# Side-chain replacements in a minibinder against a type 11 methyltransferase

Our target was methyltransferase type 11 from Amycolatopsis.

Target sequence: MHRTLHGLGQRHLFADGRSYDRHAGRAFRTLHRRVADDVAAAAPSDGLVLDAGCGTGLLAAEIAHRRPDLRVHGVDLQQAMVDVAVERAERAGLADRVAFTVADLADLPLPATTTDLAVSTASMHHWTDVPAIVTALHRVLRPGGPLWIYDIRWAPSRAVRAASAAAGRRTARTLVRTGAFPVALFQRLAA

Starting binder sequence: MSRKKRRALRRLLRYAERQGFKSAFARILLDMFVEAAENHDYSYSRFRREIREFMRVMRRWARRR

Structure prediction before any mutation:
Amino acid sequence: MHRTLHGLGQRHLFADGRSYDRHAGRAFRTLHRRVADDVAAAAPSDGLVLDAGCGTGLLAAEIAHRRPDLRVHGVDLQQAMVDVAVERAERAGLADRVAFTVADLADLPLPATTTDLAVSTASMHHWTDVPAIVTALHRVLRPGGPLWIYDIRWAPSRAVRAASAAAGRRTARTLVRTGAFPVALFQRLAA
Amino acid sequence: MSRKKRRALRRLLRYAERQGFKSAFARILLDMFVEAAENHDYSYSRFRREIREFMRVMRRWARRR
Repeated sequence: MHRTLHGLGQRHLFADGRSYDRHAGRAFRTLHRRVADDVAAAAPSDGLVLDAGCGTGLLAAEIAHRRPDLRVHGVDLQQAMVDVAVERAERAGLADRVAFTVADLADLPLPATTTDLAVSTASMHHWTDVPAIVTALHRVLRPGGPLWIYDIRWAPSRAVRAASAAAGRRTARTLVRTGAFPVALFQRLAA
Repeated sequence: MSRKKRRALRRLLRYAERQGFKSAFARILLDMFVEAAENHDYSYSRFRREIREFMRVMRRWARRR
């Protein structure tokens, strides 16, 4: 008896990657710009950035455009999303430094301590095993590398805080305003 | 999702429809909220409180147009 409610909560509007790209891109453009600005200001020279739950690669491309010296690795569970992300990077001339992998965030096929900054945008509300995912993200980060999770302001922060604390990391929560709106619709959890 | 939470959600969605939440962006945000509440197993009292806050924020956002 999952989602029987009429017209709302339906995710089939974004079932294929191209349809998702058109609607989500318009809806989240200002968030992606803000996140890309934040990453560009913080990432070290020649750094590797992990985009955890990268979707169709919009954020990864925005980061890469701002910082030509960065490499960006996007991970998403859905092959359909990654296919669009790869095509986007190819069309933008970014394929030499922006790459994508289909994987479960709870079981990342990446070596420990290889990533300089991990960012996730509009992905955490999907997560069903927050401790496993947060643990995996902290494992791939270099010592001191930040984990930044952006999502709607109503997404829970306590599970992320608890899992990061178990990894010895403190978590700051900031409400995030994008564009000219008088109210913040999003949050950042920084661990 | 528990039966109580599903009933509360249905009432709120009917209310949102009556208030004219027509934007595709607002629908996406509502869907994200519902998924977060399900995946993170909000208590009934937390769920109701967050629904009220969500509606308050979305009404203010809609007025900016």

Every structure and outcome here was computed, so statements about binding are predictions that no experiment has checked.

## Phe33Arg

We began in the binder's second helix, where Phe33 lay against the target's Trp154, and replaced it with arginine. Predicted affinity was far lower, and the variant could not be placed reliably on the target. A flexible, charged chain was probably a poor substitute for a ring beside tryptophan. The starting design remained our reference, the best so far.

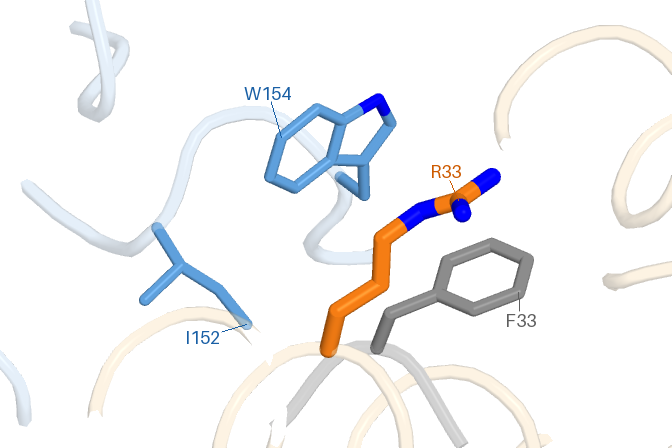
Phe33Arg near the target's Ile152 and Trp154, with the old side chain gray, the new one orange and target residues blue. Throughout, dashed lines are the polar contacts of just the one model drawn; the discussion ignores those that don't recur across predictions.

## Val34Gln and Glu35Tyr

Two neighbors in that helix changed together. Val34 had no consistent partner, while Glu35 touched the target's His125 and His126 and hydrogen-bonded to the latter. The variant was predicted to bind more weakly, with an uncertain placement, and was set aside. Losing the glutamate's hydrogen bond was a plausible cause, though the two replacements could not be separated.

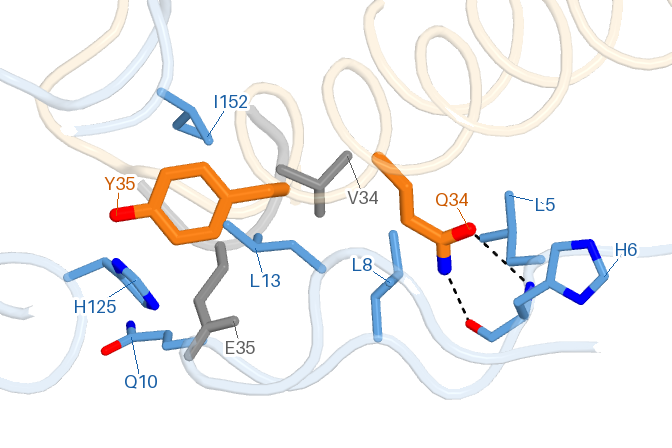
Val34Gln and Glu35Tyr, with target residues including Leu5, Gln10 and His125.

## Leu29Ile

Leu29, also in the second helix, rested on Phe186 in a target strand. With isoleucine there, the binder was predicted to bind more tightly, and this became the reference. Ile29 still met Phe186, while the binder's Ala36 and Tyr42 lost touch with the target's Ala155 and Pro156, respectively. The contacts did not explain the gain; perhaps branching nearer the backbone gave a better hydrophobic fit.

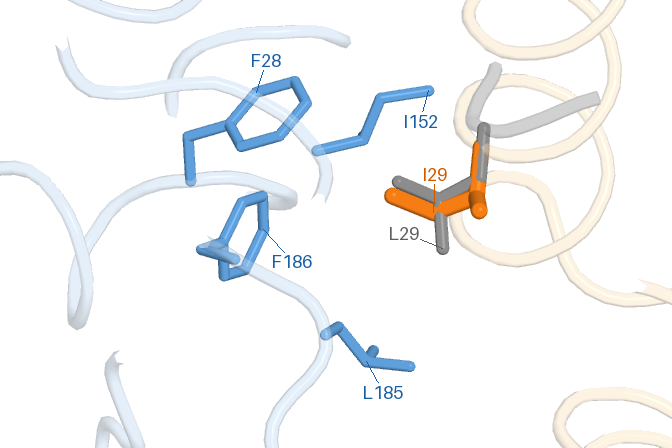
Leu29Ile beside the target's Phe28, Ile152, Leu185 and Phe186.

## Glu35Lys

Next, Glu35 alone became lysine, reversing the charge that faced the target's His125 and His126. Predicted affinity fell sharply, no dependable binding arrangement emerged, and we kept glutamate. A carboxylate can accept a hydrogen bond from histidine, whereas a charged lysine can only donate. Together with the tyrosine variant, this suggested that the histidines favored an acidic partner.

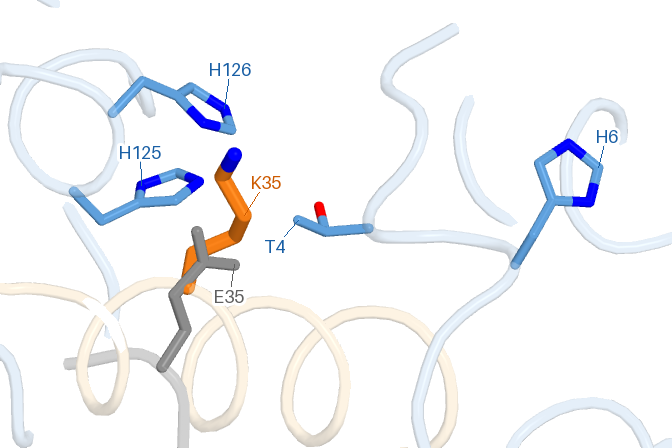
Glu35Lys with the target's Thr4, His6, His125 and His126.

## Val34Phe

In the reference, Val34 only grazed the target's Leu5. Replacing it with phenylalanine gave a variant predicted to bind more weakly, so valine stayed. The ring found no lasting partner, and the binder shifted, bringing its Phe33 onto the target's Ile152 and its Met58 onto Leu185. The added bulk may have disturbed the seating without supplying a useful contact of its own.

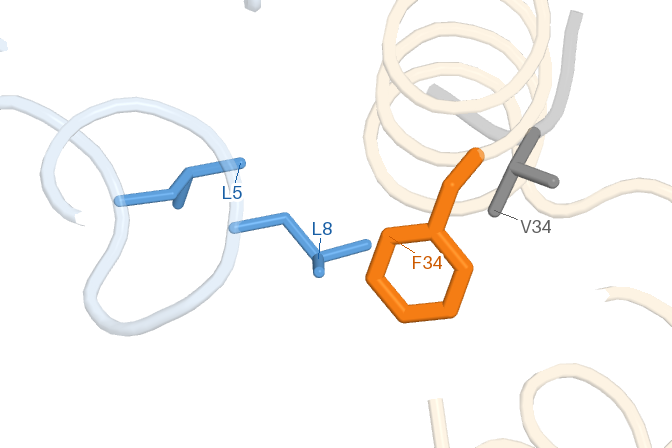
Val34Phe near the target's Leu5 and Leu8.

## Phe25Thr and Asp31Gly

This variant made two side chains in the second helix smaller. Phe25 had lain among the target's Ala27, Phe28, Phe181, Leu185 and Phe186, while Asp31 just brushed Leu5. Predicted affinity was essentially unchanged, and the reference stood. Thr25 retained Ala27 and Phe181, Gly31 had no steady partner, and the binder's Ile29 now reached Leu185. That contact may have compensated, or the ring may have mattered less than its surroundings suggested.

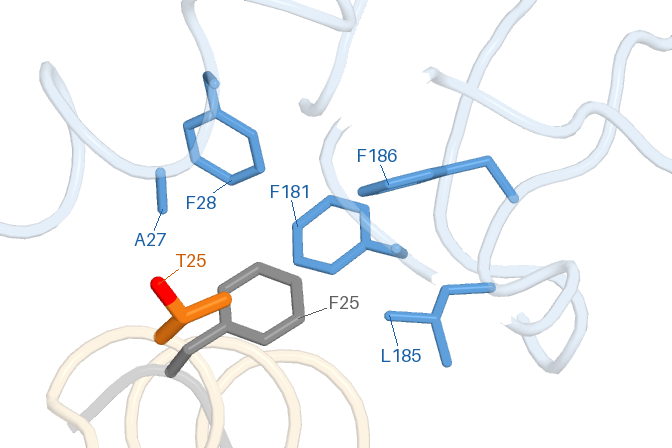
Phe25Thr with the target's Ala27, Phe28, Phe181, Leu185 and Phe186.

## Arg10Val

In the binder's first helix, Arg10, which made only glancing contact with the target's Leu5, became valine. The variant was predicted to bind much more weakly, its position on the target was unresolved, and it was dropped. So faint a contact could hardly explain this. Valine is less comfortable in helices than arginine, so the damage may have been to the binder's own structure.

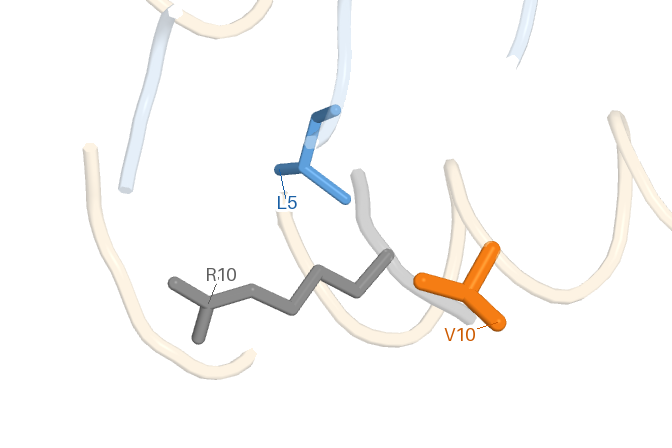
Arg10Val beside the target's Leu5.

## Phe54Val

Now to the third helix, where the binder's Phe54 leaned on the target's Trp154. With valine in its place, predicted affinity was far lower and no trustworthy complex was obtained. The short side chain probably could not reach the tryptophan, and may also have left a gap between the binder's helices. We retained phenylalanine.

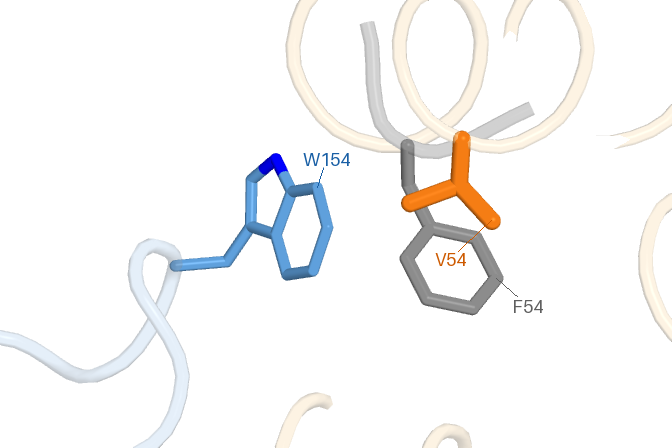
Phe54Val near the target's Trp154, with the variant laid onto the earlier design's pose.

## Arg65Phe

The binder's terminal residue, Arg65, had no regular contact with the target. Exchanging it for phenylalanine left predicted affinity about level, and the reference was kept. Phe65 found no stable partner either, although the binder's Tyr42 regained the target's Pro156. A hydrophobic ring apparently offered little on a tail that did not engage the surface.

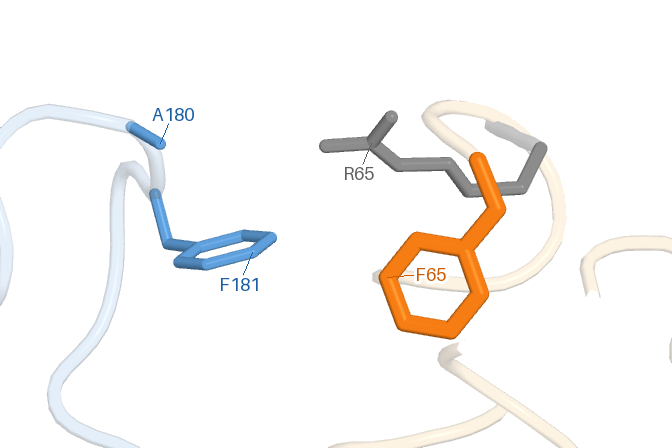
Arg65Phe with the target's Ala180 and Phe181.

## Ala36Arg

Ala36, in the binder's second helix, sat against the target's His125. Arginine here was predicted to bind far more weakly, and the variant, which had no credible placement, went no further. Alanine lets a helix approach a surface closely, so the likeliest reading was that a long, charged side chain had no room.

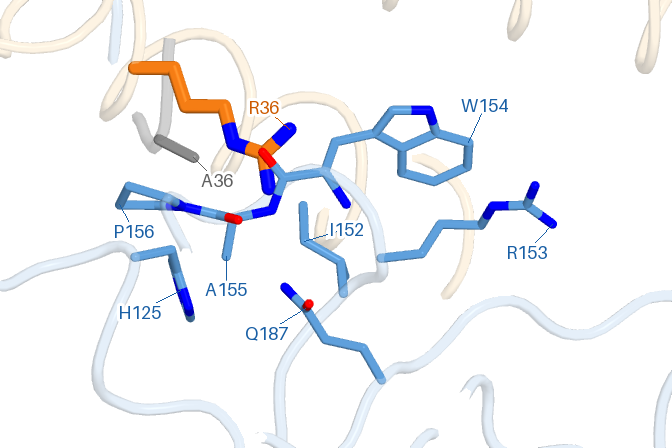
Ala36Arg among target residues including His125, Ile152 and Trp154, with the variant laid onto the earlier design's pose.

## Arg27Thr and Met32Val

Of this pair in the second helix, Arg27 had no persistent target contact, while Met32 nestled among the target's Phe28, Ala122, His125 and Ile152. Predicted affinity dropped steeply, the binding arrangement became uncertain, and neither replacement was kept. Valine may have been too short to fill methionine's pocket. However, both new residues branch near the backbone and could have weakened the helix, so neither could be blamed alone.

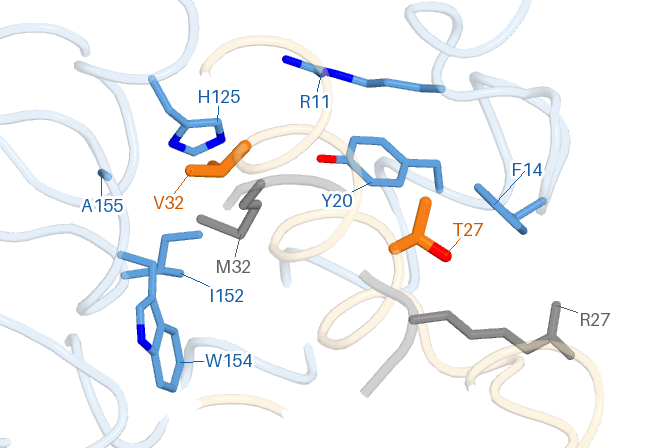
Arg27Thr and Met32Val, with target residues including Phe14, Tyr20, His125 and Ile152.

## Phe54Tyr

Here we added a hydroxyl to the binder's Phe54, the ring adjoining the target's Trp154. This variant was predicted to bind more weakly and was not adopted. Tyr54 still touched Trp154; elsewhere, the binder's Asp31 hydrogen-bonded to the target's Gln10, and Tyr42 met Pro156. Those gains did not account for the decline. Considering valine too, the position seemed to prefer a ring that was wholly nonpolar.

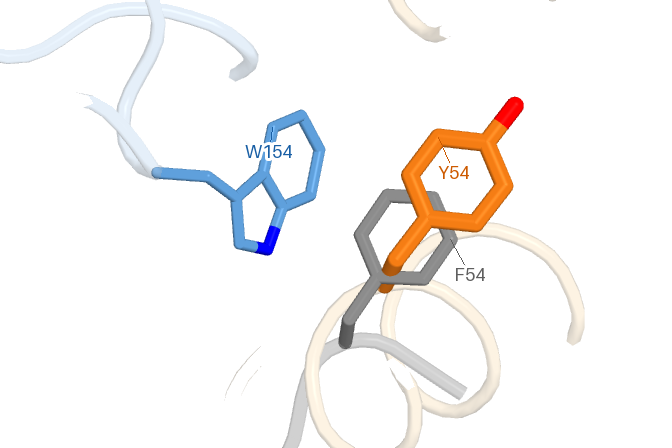
Phe54Tyr beside the target's Trp154.

## Phe25Ile and Ile29Thr

The binder's Phe25 occupied the target patch from Ala27 and Phe28 across to Phe181, Leu185 and Phe186, and Ile29 shared Phe186. With both replaced, predicted affinity was lower, and the reference held.

Ile25 now touched the target's His23 and Phe181, and Thr29 met Ile152 and Trp154, so both had left Phe186. The binder's Asp31 gained a hydrogen bond to Tyr20 and His40 reached Val130, but Met32 lost Ala122. Since position 25 had tolerated threonine in another pairing, the more polar residue at 29 was the likelier cause, though this was not isolated.

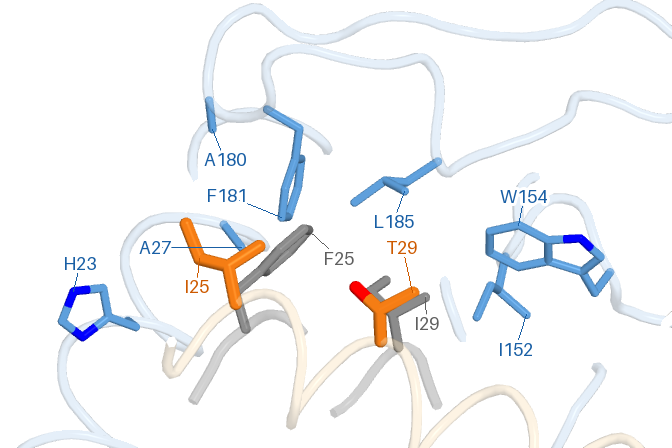
Phe25Ile and Ile29Thr, with target residues including His23, Ile152, Trp154 and Phe181.

## His40Gln

His40, in the loop after the binder's second helix, touched the target's Pro156 and hydrogen-bonded to the backbone of Trp154. Glutamine made no appreciable difference to predicted affinity and was not carried forward. It kept the proline contact without the hydrogen bond, and the binder's Phe25 lost Phe186. That hydrogen bond was probably dispensable.

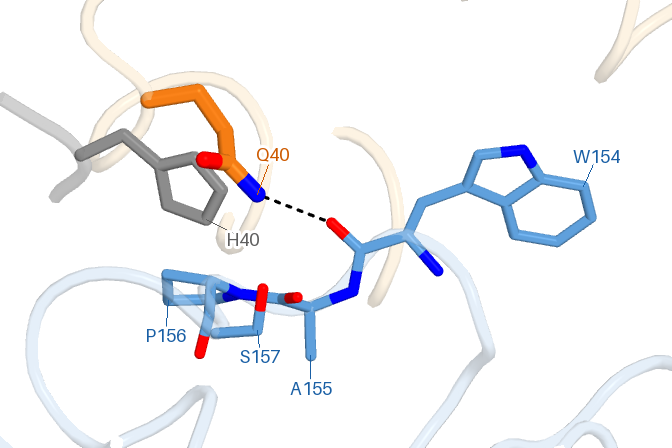
His40Gln alongside the target's Trp154, Ala155, Pro156 and Ser157.

## Glu53Asp and Trp61Tyr

Both of these replacements were in the binder's third helix. Glu53 formed a salt bridge with the target's Arg153 and touched Trp154, while Trp61 lay on Phe181 and Pro182. The variant was predicted to bind more tightly, and it became the reference.

Asp53 gave up the salt bridge and hydrogen-bonded to Trp154. Tyr61 kept Phe181 and traded Pro182 for Leu185. The binder's Leu13 also reached the target's Gly9, while its Arg56 came near the like-charged Arg153. Smaller side chains may have let the helix settle better, but the credit belonged to the pair.

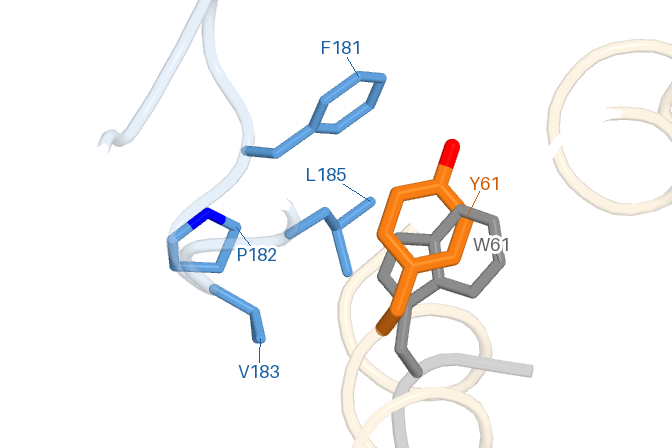
Trp61Tyr with the target's Phe181, Pro182, Val183 and Leu185.

## Glu38His

Late in the binder's second helix, Glu38 hydrogen-bonded to the backbone of the target's Leu5. With histidine there, predicted affinity stayed much the same, and we kept the reference. His38 made no sustained contact; the binder's Leu13 lost Gly9, and its Ile28 lost Phe14 and His23. These contacts apparently added little, and a hydrogen bond to a flexible chain end may be easily replaced by water.

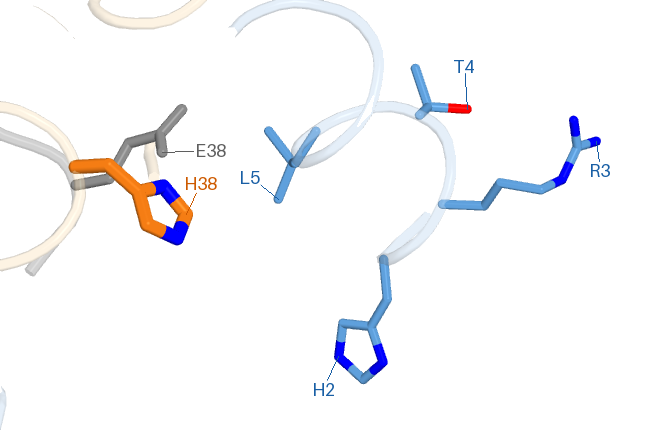
Glu38His near the target's His2, Arg3, Thr4 and Leu5.

## His40Phe

We returned to the binder's His40, which by then touched only the target's Pro156, and introduced phenylalanine. Predicted affinity was higher, making this the new reference. Phe40 lay against both Trp154 and Pro156, although the binder's Ala36 lost His125, and Asn39 lost Thr128 and its hydrogen bond to the His126 backbone. A nonpolar ring suits tryptophan and proline, which could explain why phenylalanine helped where glutamine had not.

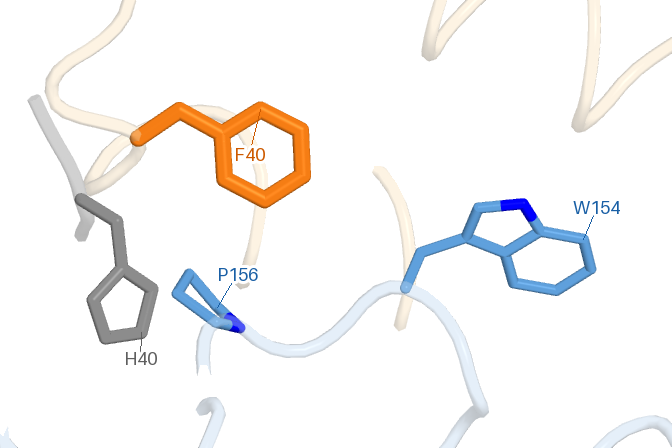
His40Phe with the target's Trp154 and Pro156, the old binder laid onto the new pose.

## Phe25Asp

The binder's Phe25, now resting on the target's Ala27, Phe28 and Leu185, was changed to aspartate. The variant was predicted to bind about as tightly as the reference, which we retained. Asp25 touched the target's Gly25, Arg26, Ala27 and Phe181 and hydrogen-bonded to the backbone of Arg26 and Ala27, while the binder's Ala36 regained His125. Polar contacts seemed to offset the lost ring, consistent with a site that could be occupied in several ways.

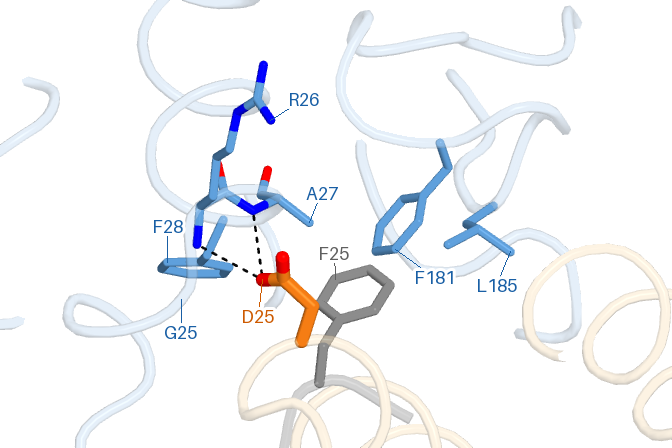
Phe25Asp with the target's Gly25, Arg26, Ala27, Phe28, Phe181 and Leu185.

## The best design overall

The best design carried Leu29Ile, Glu53Asp, Trp61Tyr and His40Phe. It was predicted to bind far more tightly than the starting binder, and its interface was modelled with confidence.

Final binder sequence: MSRKKRRALRRLLRYAERQGFKSAFARIILDMFVEAAENFDYSYSRFRREIRDFMRVMRRYARRR

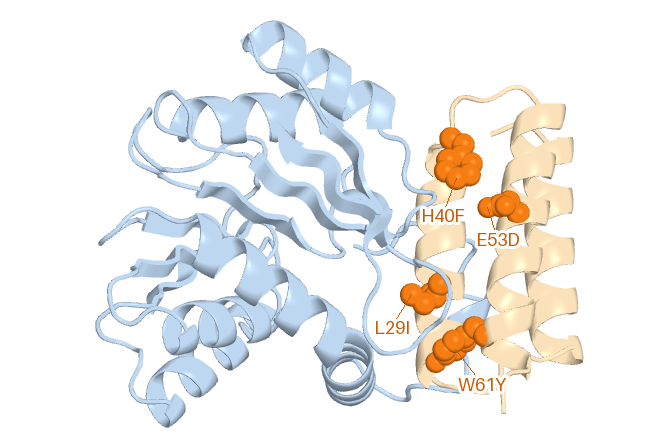
The final complex, with the target pale blue, the binder pale orange and side chains differing from the start as orange spheres.

## What this target wants from a binder

Above all, the predictions favored nonpolar rings around the target's Trp154: phenylalanine at binder positions 33, 40 and 54, with Phe40 also covering Pro156. They favored isoleucine at 29, against the target's Phe28 and Phe186, glutamate at 35 facing His125 and His126, and a small residue at 36. With less certainty, because these changed only in pairs, they favored keeping Met32 in its pocket and combining Asp53, hydrogen-bonded to Trp154, with Tyr61 on Phe181.

The predictions argued against arginine at binder positions 33 or 36, lysine at 35, phenylalanine at 34, valine or tyrosine at 54, and valine at 10, despite the arginine's slender contact there. Positions 25, 38 and 65 were more forgiving, so a residue's list of neighbors was an imperfect guide to its predicted importance.